The starting design was an antibody Fv modelled against the U-box domain of Arabidopsis thaliana U-box domain-containing protein 33.

Starting design: VH: QVQLVQSGAEVKKPGASVKVSCKAFGYNFLQYSMHWVRQAPGQGLEWVGWISALIGNTNYAQKFQGRVTMTRDTSISTAYMELSRLRSDDTAVYYCARLTQRKSVSSIWGQGTMVTVSS VL: DIQMTQSPSSVSASVGDRVTIACRASESVSKFLNWYQQRPGKAPQLLIYAASNLASGVPSRFSGSGSGTDFTLTINSLQPEDFATYYCQQGGLGRYTFGGGTKLEIK

Target: IAPPYFICPIFQEVMQDPHVAADGFTYEAEAIRAWLDSEHDTSPMTNVKLSHTSLIANHALRSAIQEWLQHHL

Computed backbone of the complex, before any changes:
């Protein structure tokens, strides 16, 4: 059974490039960038205004996702 | 070759249920959600819902809530949609589709399954 | 659910014409807007993703634009194979909606 935190809340797909936003949630990089580029400055999860728009790559989660998919092919 | 292959056409009476299958080939089934979209004869496309292949959680359009159940079997890369309490206005072609908003991934549609509900 | 309004519902045009189809969302969908082409008797095919990006194999005469609530699909120099029905589709935050469709007919 796969962990639910492997799934992007925006795309509803397994993340390939997970990034953490200012709200502390992890999203697919492409999804959260598109969200922010369209004049949204709020969290997709909470609708609360974000304190900043910087994103941080979540390398550990990316590795965990890739390892899990490999073992379940 | 990436493709989705659906079960064959169904004829049902009002009040019955139908279960349509959709088998995926050529990509990692667990990576993406599977969507179901229907199209009544001469009408537009209508989203029914999706199921996450990885987790099995679902999201249904409000119109179908309470009548649709989506499941999947990850061991055979197959998704299912069951629609209950059928009415004549449920007559449509039902498509499974891998719909994605990723810039590097194409959408993939099954061939469609005609479900006819007649009294 | 977010309503998607397409206009016009149908359009007649000649080969070589420029056609513009509009799609309006009831609330912002960011750039999460796709366009599909559907020929009679066939499954839909992706044409434009993320508002403005051509899907693989789609001719450059097709273009998309917009963000937020207002989107357009433009077809420059119509070809005989372009006569089909076009749908916009939003998919933000895991809930999907199709527009009502625009039927493009030969004049």
């Amino acid at each position: 059974i796969a962990p639910p935190y492997f799934i992007c809340p925006i795309f509803q797909e397994v993340m390939q490039d997970p990034h953490v936003a200012a709200d502390g949630f992890t999203y697919e990089a492409e999804a959260i960038r598109a969200w922010l580029d369209s004049e949204h400055d709020t969290s997709p999860m909470t609708n609360v205004k974000l304190s900043h728009t910087s994103l941080i790559a979540n390398h550990a989660l990316r590795s965990a996702i890739q390892e899990w998919l490999q073992h379940h092919l | 070759q990436v493709q989705l292959v659906q079960s064959g056409a169904e004829v049902k009476k009002p009040g019955a249920s139908v279960k349509v299958s959709c088998k995926a080939f050529g990509y990692n089934f667990l990576q993406y959600s599977m969507h179901w979209v229907r199209q009544a004869p001469g009408q537009g496309l209508e989203w029914v819902g999706w199921i996450s292949a990885l987790i099995g959680n679902t999201n249904y359009a409000q119109k179908f809530q309470g009548r649709v159940t989506m499941t999947r079997d990850t061991s055979i890369s197959t998704a299912y949609m069951e629609l209950s309490r059928l009415r004549s206005d449920d007559t449509a072609v039902y498509y499974c589709a891998r719909l994605t908003q990723r810039k590097s991934v194409s959408s993939i549609w099954g061939q469609g399954t005609m479900v006819t509900v007649s009294s | 659910d977010i309503q998607m309004t397409q206009s016009p519902s149908s359009v007649s045009a000649s080969v070589g014409d420029r056609v513009t189809i509009a799609c309006r969302a009831s609330e912002s969908v960011s750039k999460f807007l796709n366009w599909y082409q559907q020929r009679p008797g066939k499954a839909p095919q992706l044409l434009i993703y993320a508002a403005s990006n051509l899907a693989s194999g789609v001719p450059s005469r097709f273009s998309g634009s917009g963000s937020g609530t207002d989107f357009t699909l433009t077809i420059n120099s119509l070809q005989p194979e372009d006569f089909a029905t076009y749908y916009c589709q939003q998919g933000g935050l895991g809930r999907y909606t199709f527009g009502g469709g625009t039927k493009l007919e030969i004049k």

Binder residues carry HC (heavy chain) or LC (light chain) and are numbered sequentially along each chain; residues without a prefix are the target's. All structures were predicted, and the effect of each change was computed from them rather than measured.

In CDR-H3, HC R102 formed salt bridges with target E13 and E28, hydrogen-bonded to the V14 backbone and lay against F11. In CDR-H2, HC L54 sat in a hydrophobic patch made of A2, F6, I7, V14 and W68. CDR-H1 ran along Q12 to V14, while the light chain met I10, F11 and the helix bearing A34 and W35.

Trial 1 made the changes HC Q31W and LC S30L, and computed binding stayed about level. The tryptophan spread over V14, Q16, I65 and L69 but lost the backbone hydrogen bond to V14. In CDR-L1, leucine exchanged serine's bonds to A34 and S38 for contact with W35. Added nonpolar contact may have offset the lost bonds, and the starting design remained the parent sequence, which only an improvement replaced.

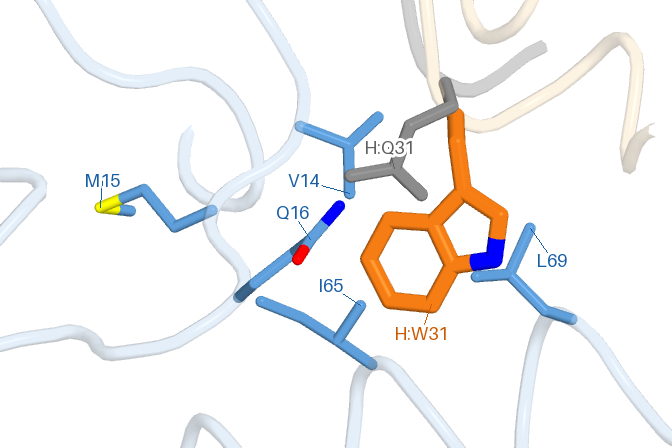
HC Q31W is shown with the old side chain gray, the new one orange, and target V14, Q16, I65 and L69 blue. Throughout, dashed lines are the polar contacts of just the one model drawn; the description keeps to bonds found in a majority of the models.

Trial 2, HC Q101L with HC K103R, was predicted to be harmless but brought no gain. Leucine rested on F11 as glutamine had, and arginine kept lysine's contacts with E30. The hydrogen bond there came from the binder's backbone, so it needed no particular side-chain group.

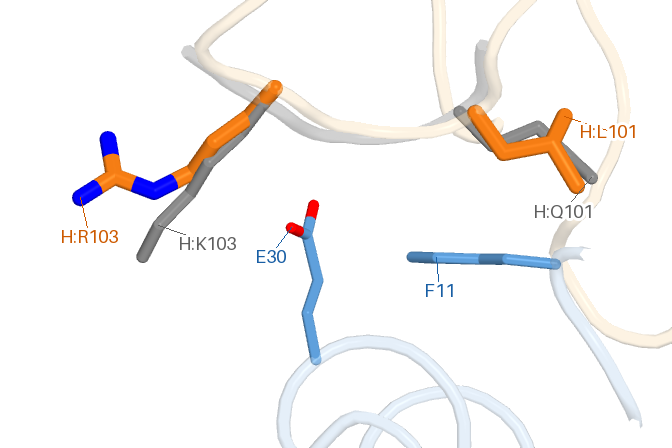
HC Q101L and HC K103R appear beside target F11 and E30.

Trial 3 combined HC W50Q, HC I55F and LC F32H, and computed binding went down sharply. The original residues had covered Q12, P4 and the surface around I10 and F11, respectively. The variant could not be placed reliably, so it is only a guess that trading aromatic surfaces for smaller, more polar groups did the damage.

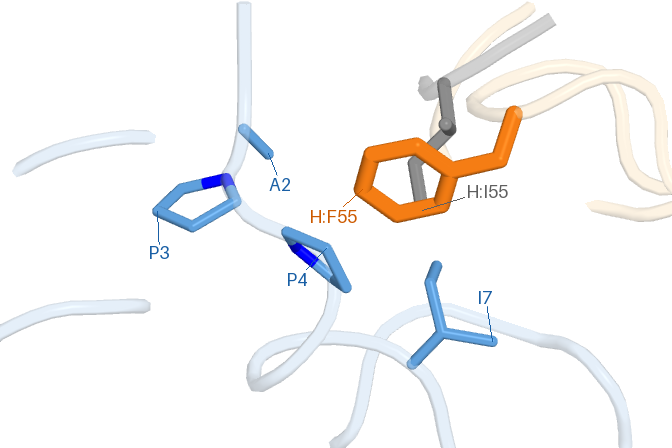
HC I55F is drawn with target A2, P3, P4 and I7.

In trial 4, HC N28V and HC R102E gave a far poorer predicted binder, with no dependable pose. HC N28 had only grazed L69 and L73, whereas HC R102 had paired with E13 and E28. Putting a negative charge beside those carboxylates was the likelier cause.

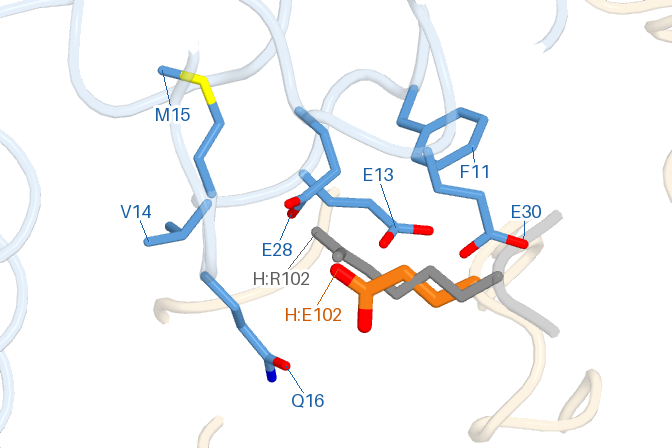
HC R102E is shown among target F11, E13, V14, Q16 and E28.

Trial 5 introduced HC N28M, HC S33Y and HC T100Y, together predicted to be very harmful. The small hydroxyl residues HC S33 and HC T100 had hydrogen-bonded to the Q12 backbone and to E13. Tyrosine also has a hydroxyl, but on a ring that may not have fitted; the pose was too uncertain to tell.

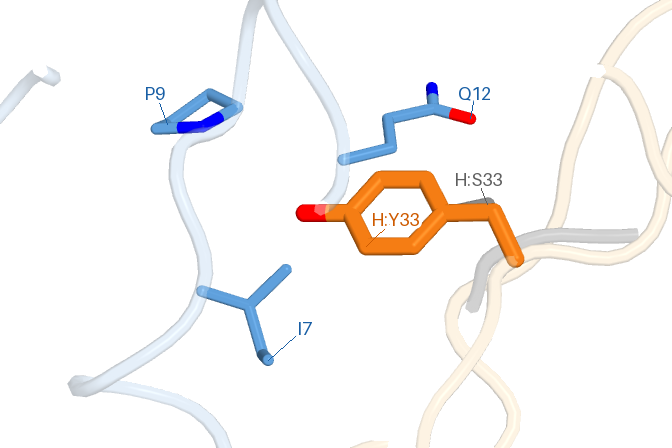
HC S33Y appears with target I7, P9 and Q12, with the old binder laid onto the new pose.

With HC L54W and HC R102K in trial 6, computed binding went far down and no trustworthy pose emerged. Tryptophan may have overfilled leucine's hydrophobic patch. Lysine kept the positive charge but lacked arginine's broad guanidinium group, which can engage several partners at once. Either change could have been responsible.

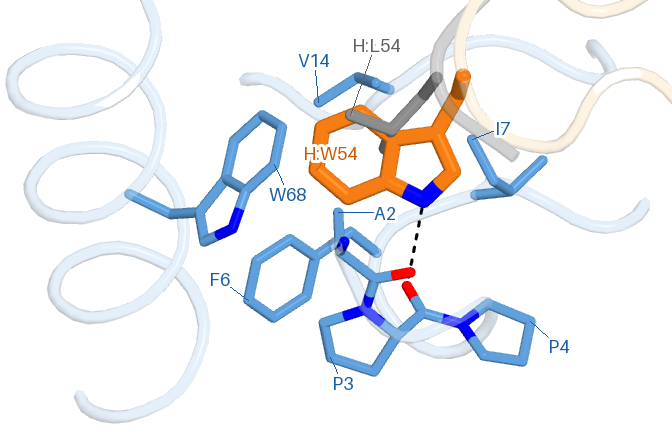
HC L54W is drawn among target A2, F6, I7, V14 and W68.

Trial 7, HC Q31L with HC I55N, produced a better predicted binder. Leucine kept the backbone bond to V14 and added nonpolar contact with V14 and L69, a combination that tryptophan had missed in trial 1. Asparagine only brushed P4 and I7, where isoleucine had leaned on P4. The leucine was the more plausible contributor, though it was not tested alone, and both changes entered the parent sequence.

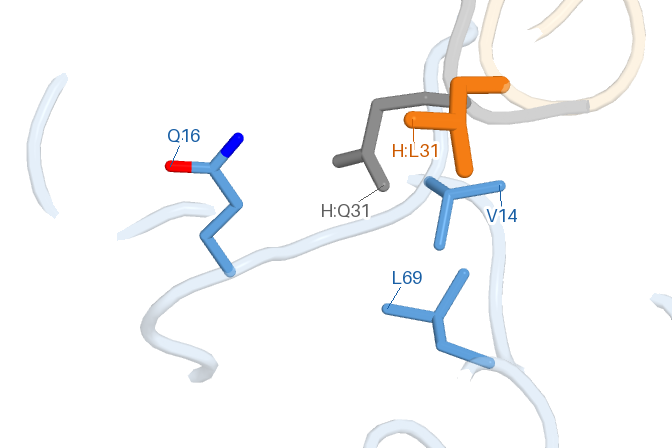
HC Q31L is shown beside target V14, Q16 and L69.

Trial 8 made HC N28I, HC Y32F, HC S52I and LC S30I, and computed binding went up. HC I28 and HC F32 kept their predecessors' contacts with L73 and E13. HC I52 settled against I7 and Q12, where serine had hardly reached I7, and LC I30 lay against W35 and H40 at the cost of the bonds to A34 and S38. Greater nonpolar coverage may explain the gain, and all four changes were carried forward.

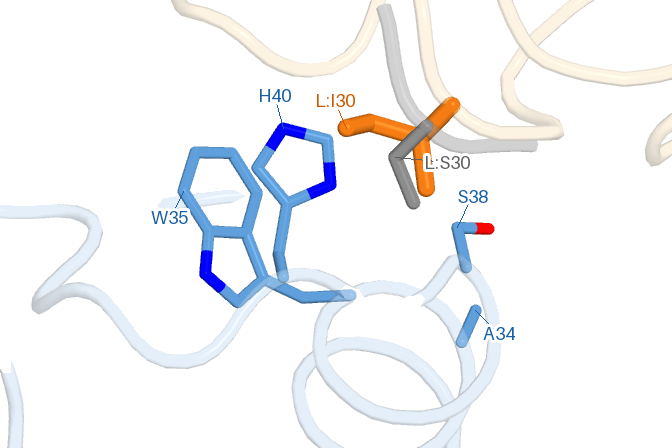
LC S30I appears with target A34, W35, S38 and H40.

In trial 9, HC Q101M and the reversion LC I30S were predicted to be slightly helpful. Methionine stayed on F11, while serine left W35 and H40 and recovered its bonds to the A34 backbone and S38. Nearby, LC S28 regained a bond to H40. The small margin suggested that this light-chain site could use either polar or nonpolar contacts. Both changes joined the parent sequence.

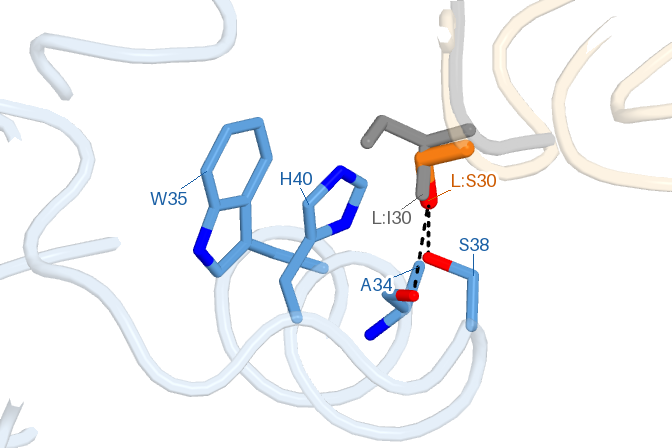
LC I30S is drawn with target A34, W35, S38 and H40.

Trial 10 tried HC W50L, HC L99Y, HC K103H and LC K31Q, yielding a poorer predicted binder. Histidine preserved the backbone bond to E30, and the new tyrosine and glutamine stayed at the margins. HC L50 gave up most of tryptophan's contact with Q12, and HC T100 lost its bond to E13. Those losses may have outweighed a new bond from HC N59 to Q12.

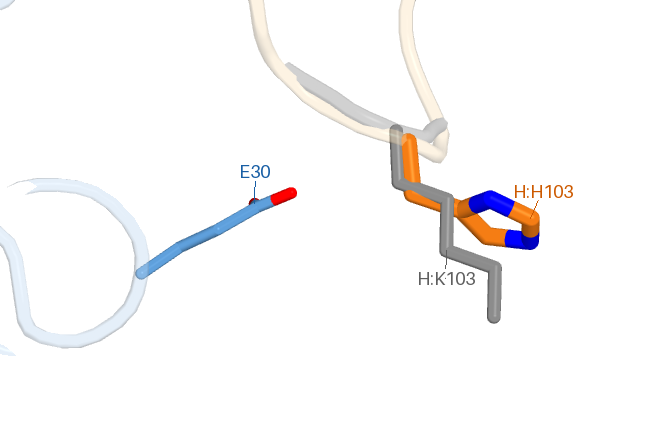
HC K103H is shown next to target E30.

Trial 11 brought HC L31K, HC M101K, LC F32L and LC G92V, with little effect on computed binding. HC K31 kept its backbone bond but lost leucine's packing with V14 and L69. HC K101 gained a salt bridge to E13 and a bond to the F11 backbone. LC L32 left I10 and F11, and both new light-chain residues met W35. Gains and losses apparently cancelled, and the parent sequence stood.

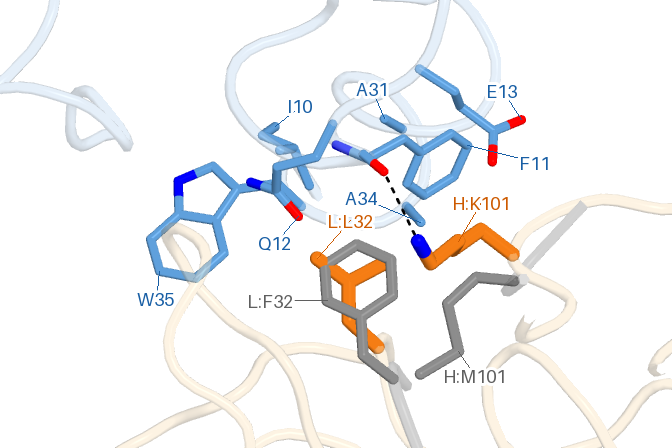
LC F32L and HC M101K appear with target I10, F11, E13, A34 and W35.

The changes in trial 12, HC I52Q, HC M101Q, HC S104K and LC G92T, were predicted to be neutral and were not kept. HC Q52 held on to I7 and added a bond to Q12, while HC Q101 still covered F11. HC K104 found no steady partner and LC T92 only skimmed W35, consistent with a largely unchanged interface.

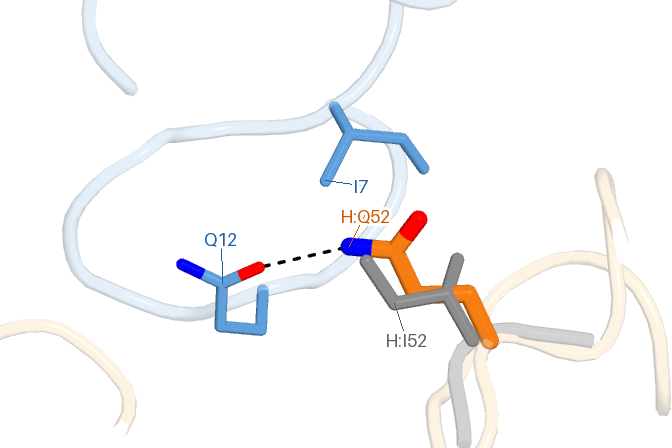
HC I52Q is drawn beside target I7 and Q12.

After HC L99E, LC L93M, LC G94N and LC Y96R in trial 13, computed binding went down. In CDR-L3, methionine moved from leucine's place on W35 to P9, I10 and P44, and both it and the arginine bonded to Q12. However, HC R102 lost its bond to V14, and HC E99 put a negative charge near E13. The cause could not be singled out, but new hydrogen bonds did not ensure a better prediction.

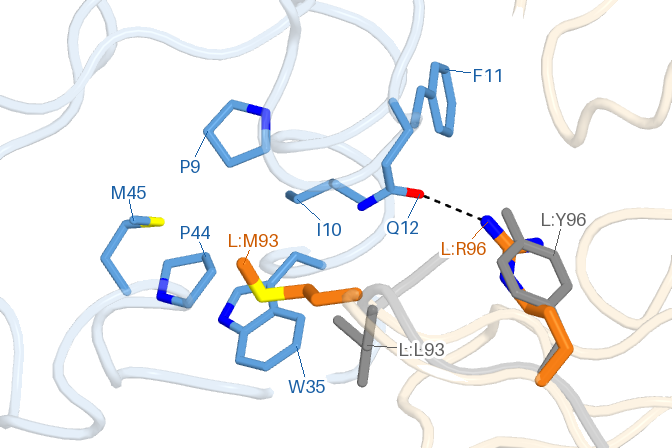
LC L93M and LC Y96R are shown with target P9, I10, Q12, W35 and P44.

Trial 14 made the reversions HC F32Y and HC M101Q, giving an about equally good predicted binder. Either ring lay against E13, and glutamine met F11 as methionine had. HC R102 lost its V14 bond here too, so that loss alone was an unlikely explanation for trial 13. The parent sequence was unchanged.

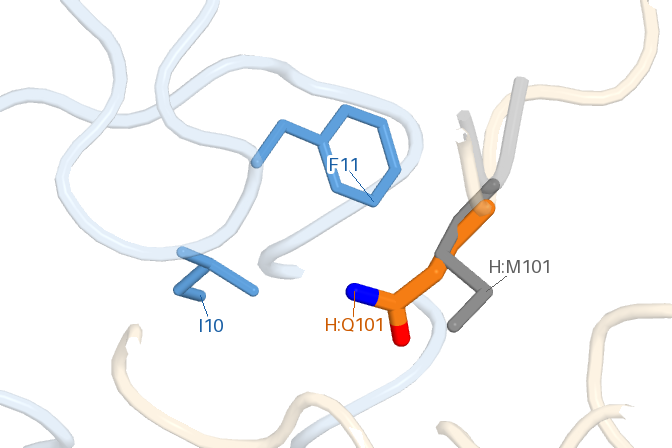
HC M101Q appears beside target I10 and F11.

Trial 15 paired HC L31S with HC T100R and was predicted to be harmful. Serine retained the contacts with V14 but no longer reached L69. Arginine lost threonine's bond to E13 and made no steady contact in its place. An opposite charge near a glutamate probably helps only if the geometry lets them meet.

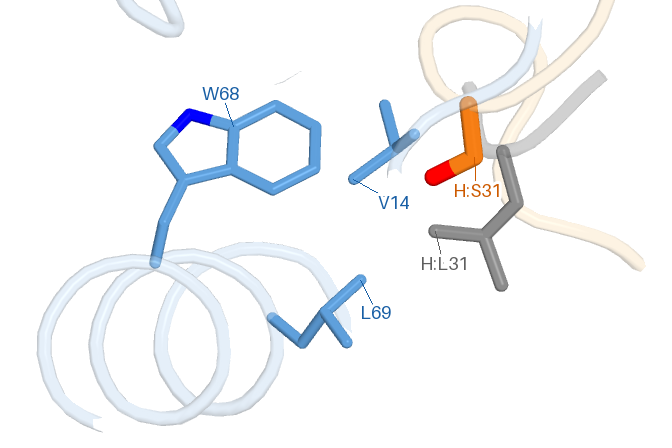
HC L31S is drawn with target V14, W68 and L69.

In trial 16, HC I28T and HC F32Y left computed binding much as it was, and neither was adopted. Threonine still touched L73 and tyrosine still lay on E13, suggesting that both CDR-H1 positions tolerated a hydroxyl.

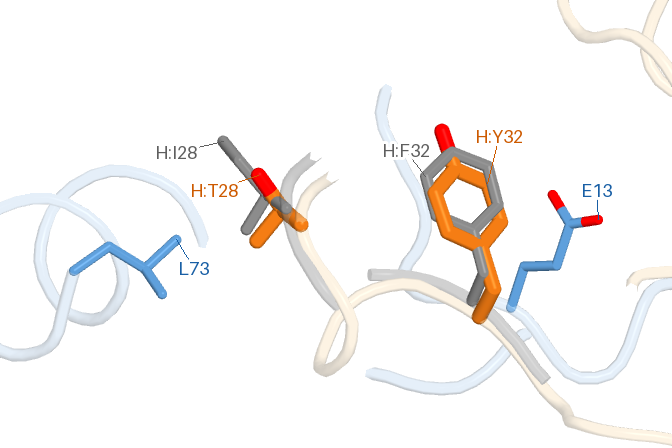
HC F32Y and HC I28T are shown with target E13 and L73.

Trial 17, HC M101K with LC G92W, gave a poorer predicted binder. Lysine stayed on F11 and bonded to the I10 backbone, and tryptophan covered I10 and W35 where glycine had made little contact. Yet HC S33 and HC R102 lost their bonds to the Q12 and V14 backbones. Since the same lysine had been tolerated in trial 11, the bulky ring may have nudged the binder out of register.

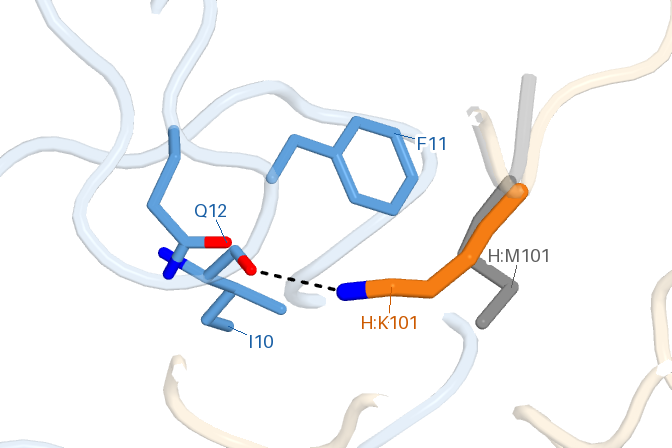
HC M101K appears with target I10, F11 and Q12.

Trial 18 combined HC M101Q, LC S30I and LC G92K, and computed binding went up. Glutamine kept F11, isoleucine again traded serine's bonds for W35 and H40, and LC K92 and LC F32 both came against W35. All three changes were kept. The first two undid trial 9, so this design differed from that of trial 8 only by LC G92K, which isolated the lysine as helpful in that setting. Its flexible hydrocarbon stem may have suited the face of the W35 ring.

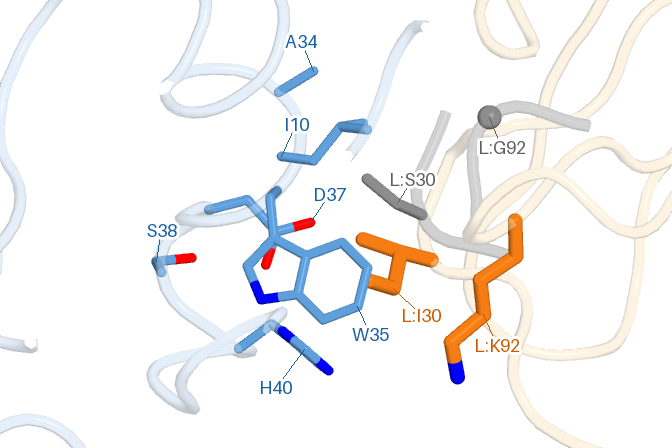
LC S30I and LC G92K are drawn with target I10, A34, W35, S38 and H40.

Trial 19 made HC I28K and HC R102W, which were predicted to be strongly harmful. Lysine maintained the contact with L73. Tryptophan stayed on F11 but turned to E30 and A34, abandoning the salt bridges to E13 and E28, while HC T100 and HC K103 lost their hydrogen bonds. Removing the arginine was again the likeliest cause.

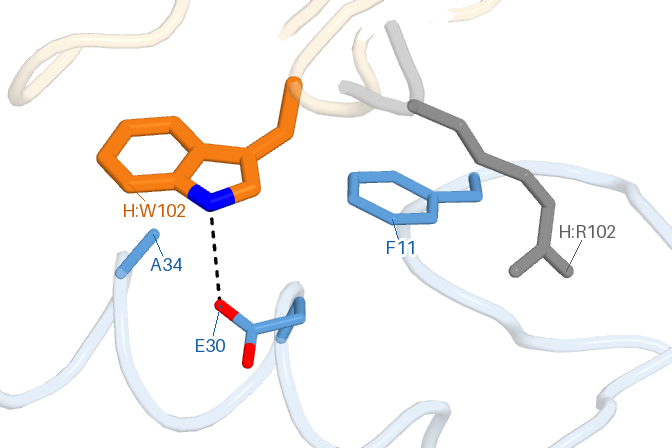
HC R102W is shown with target F11, E30 and A34, with the old binder laid onto the new pose.

The best design overall came from trial 18 and carried HC N28I, HC Q31L, HC Y32F, HC S52I, HC I55N, LC S30I and LC G92K. It was a far better predicted binder than the start, although its interface was modelled with only moderate confidence.

Final design: VH: QVQLVQSGAEVKKPGASVKVSCKAFGYIFLLFSMHWVRQAPGQGLEWVGWIIALNGNTNYAQKFQGRVTMTRDTSISTAYMELSRLRSDDTAVYYCARLTQRKSVSSIWGQGTMVTVSS VL: DIQMTQSPSSVSASVGDRVTIACRASESVIKFLNWYQQRPGKAPQLLIYAASNLASGVPSRFSGSGSGTDFTLTINSLQPEDFATYYCQQGKLGRYTFGGGTKLEIK

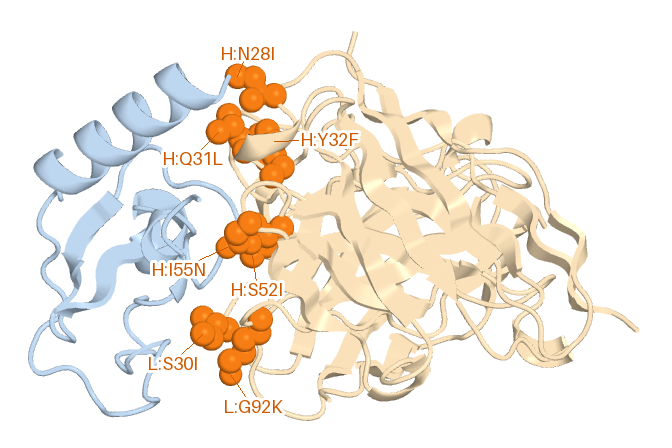
The final complex is shown with the target pale blue, the binder pale orange and the side chains that differ from the start as orange spheres.

Against this target, the predictions favored a polar center with nonpolar contacts around it. At the center, they favored arginine at HC 102 facing E13 and E28, with small hydroxyl residues at HC 33 and HC 100 bonding to Q12 and E13. Around it, they favored tryptophan at HC 50 over Q12 and leucine at HC 54 in the hydrophobic patch. Every variant that altered one of these positions fared worse, though always alongside other changes.

The predicted gains came with leucine at HC 31 spanning V14 and L69, isoleucine at HC 52 against I7, and lysine at LC 92 along W35, accompanied by isoleucine at LC 30, where serine also served. HC 28, HC 32 and HC 101 were more forgiving, with the tolerated residues all keeping contact with L73, E13 and F11, respectively. The predictions argued against replacing the central arginine even with lysine, placing acids near E13 and E28, or adding bulky side chains at HC 33, HC 54, HC 100 or, in the case of tryptophan, LC 92.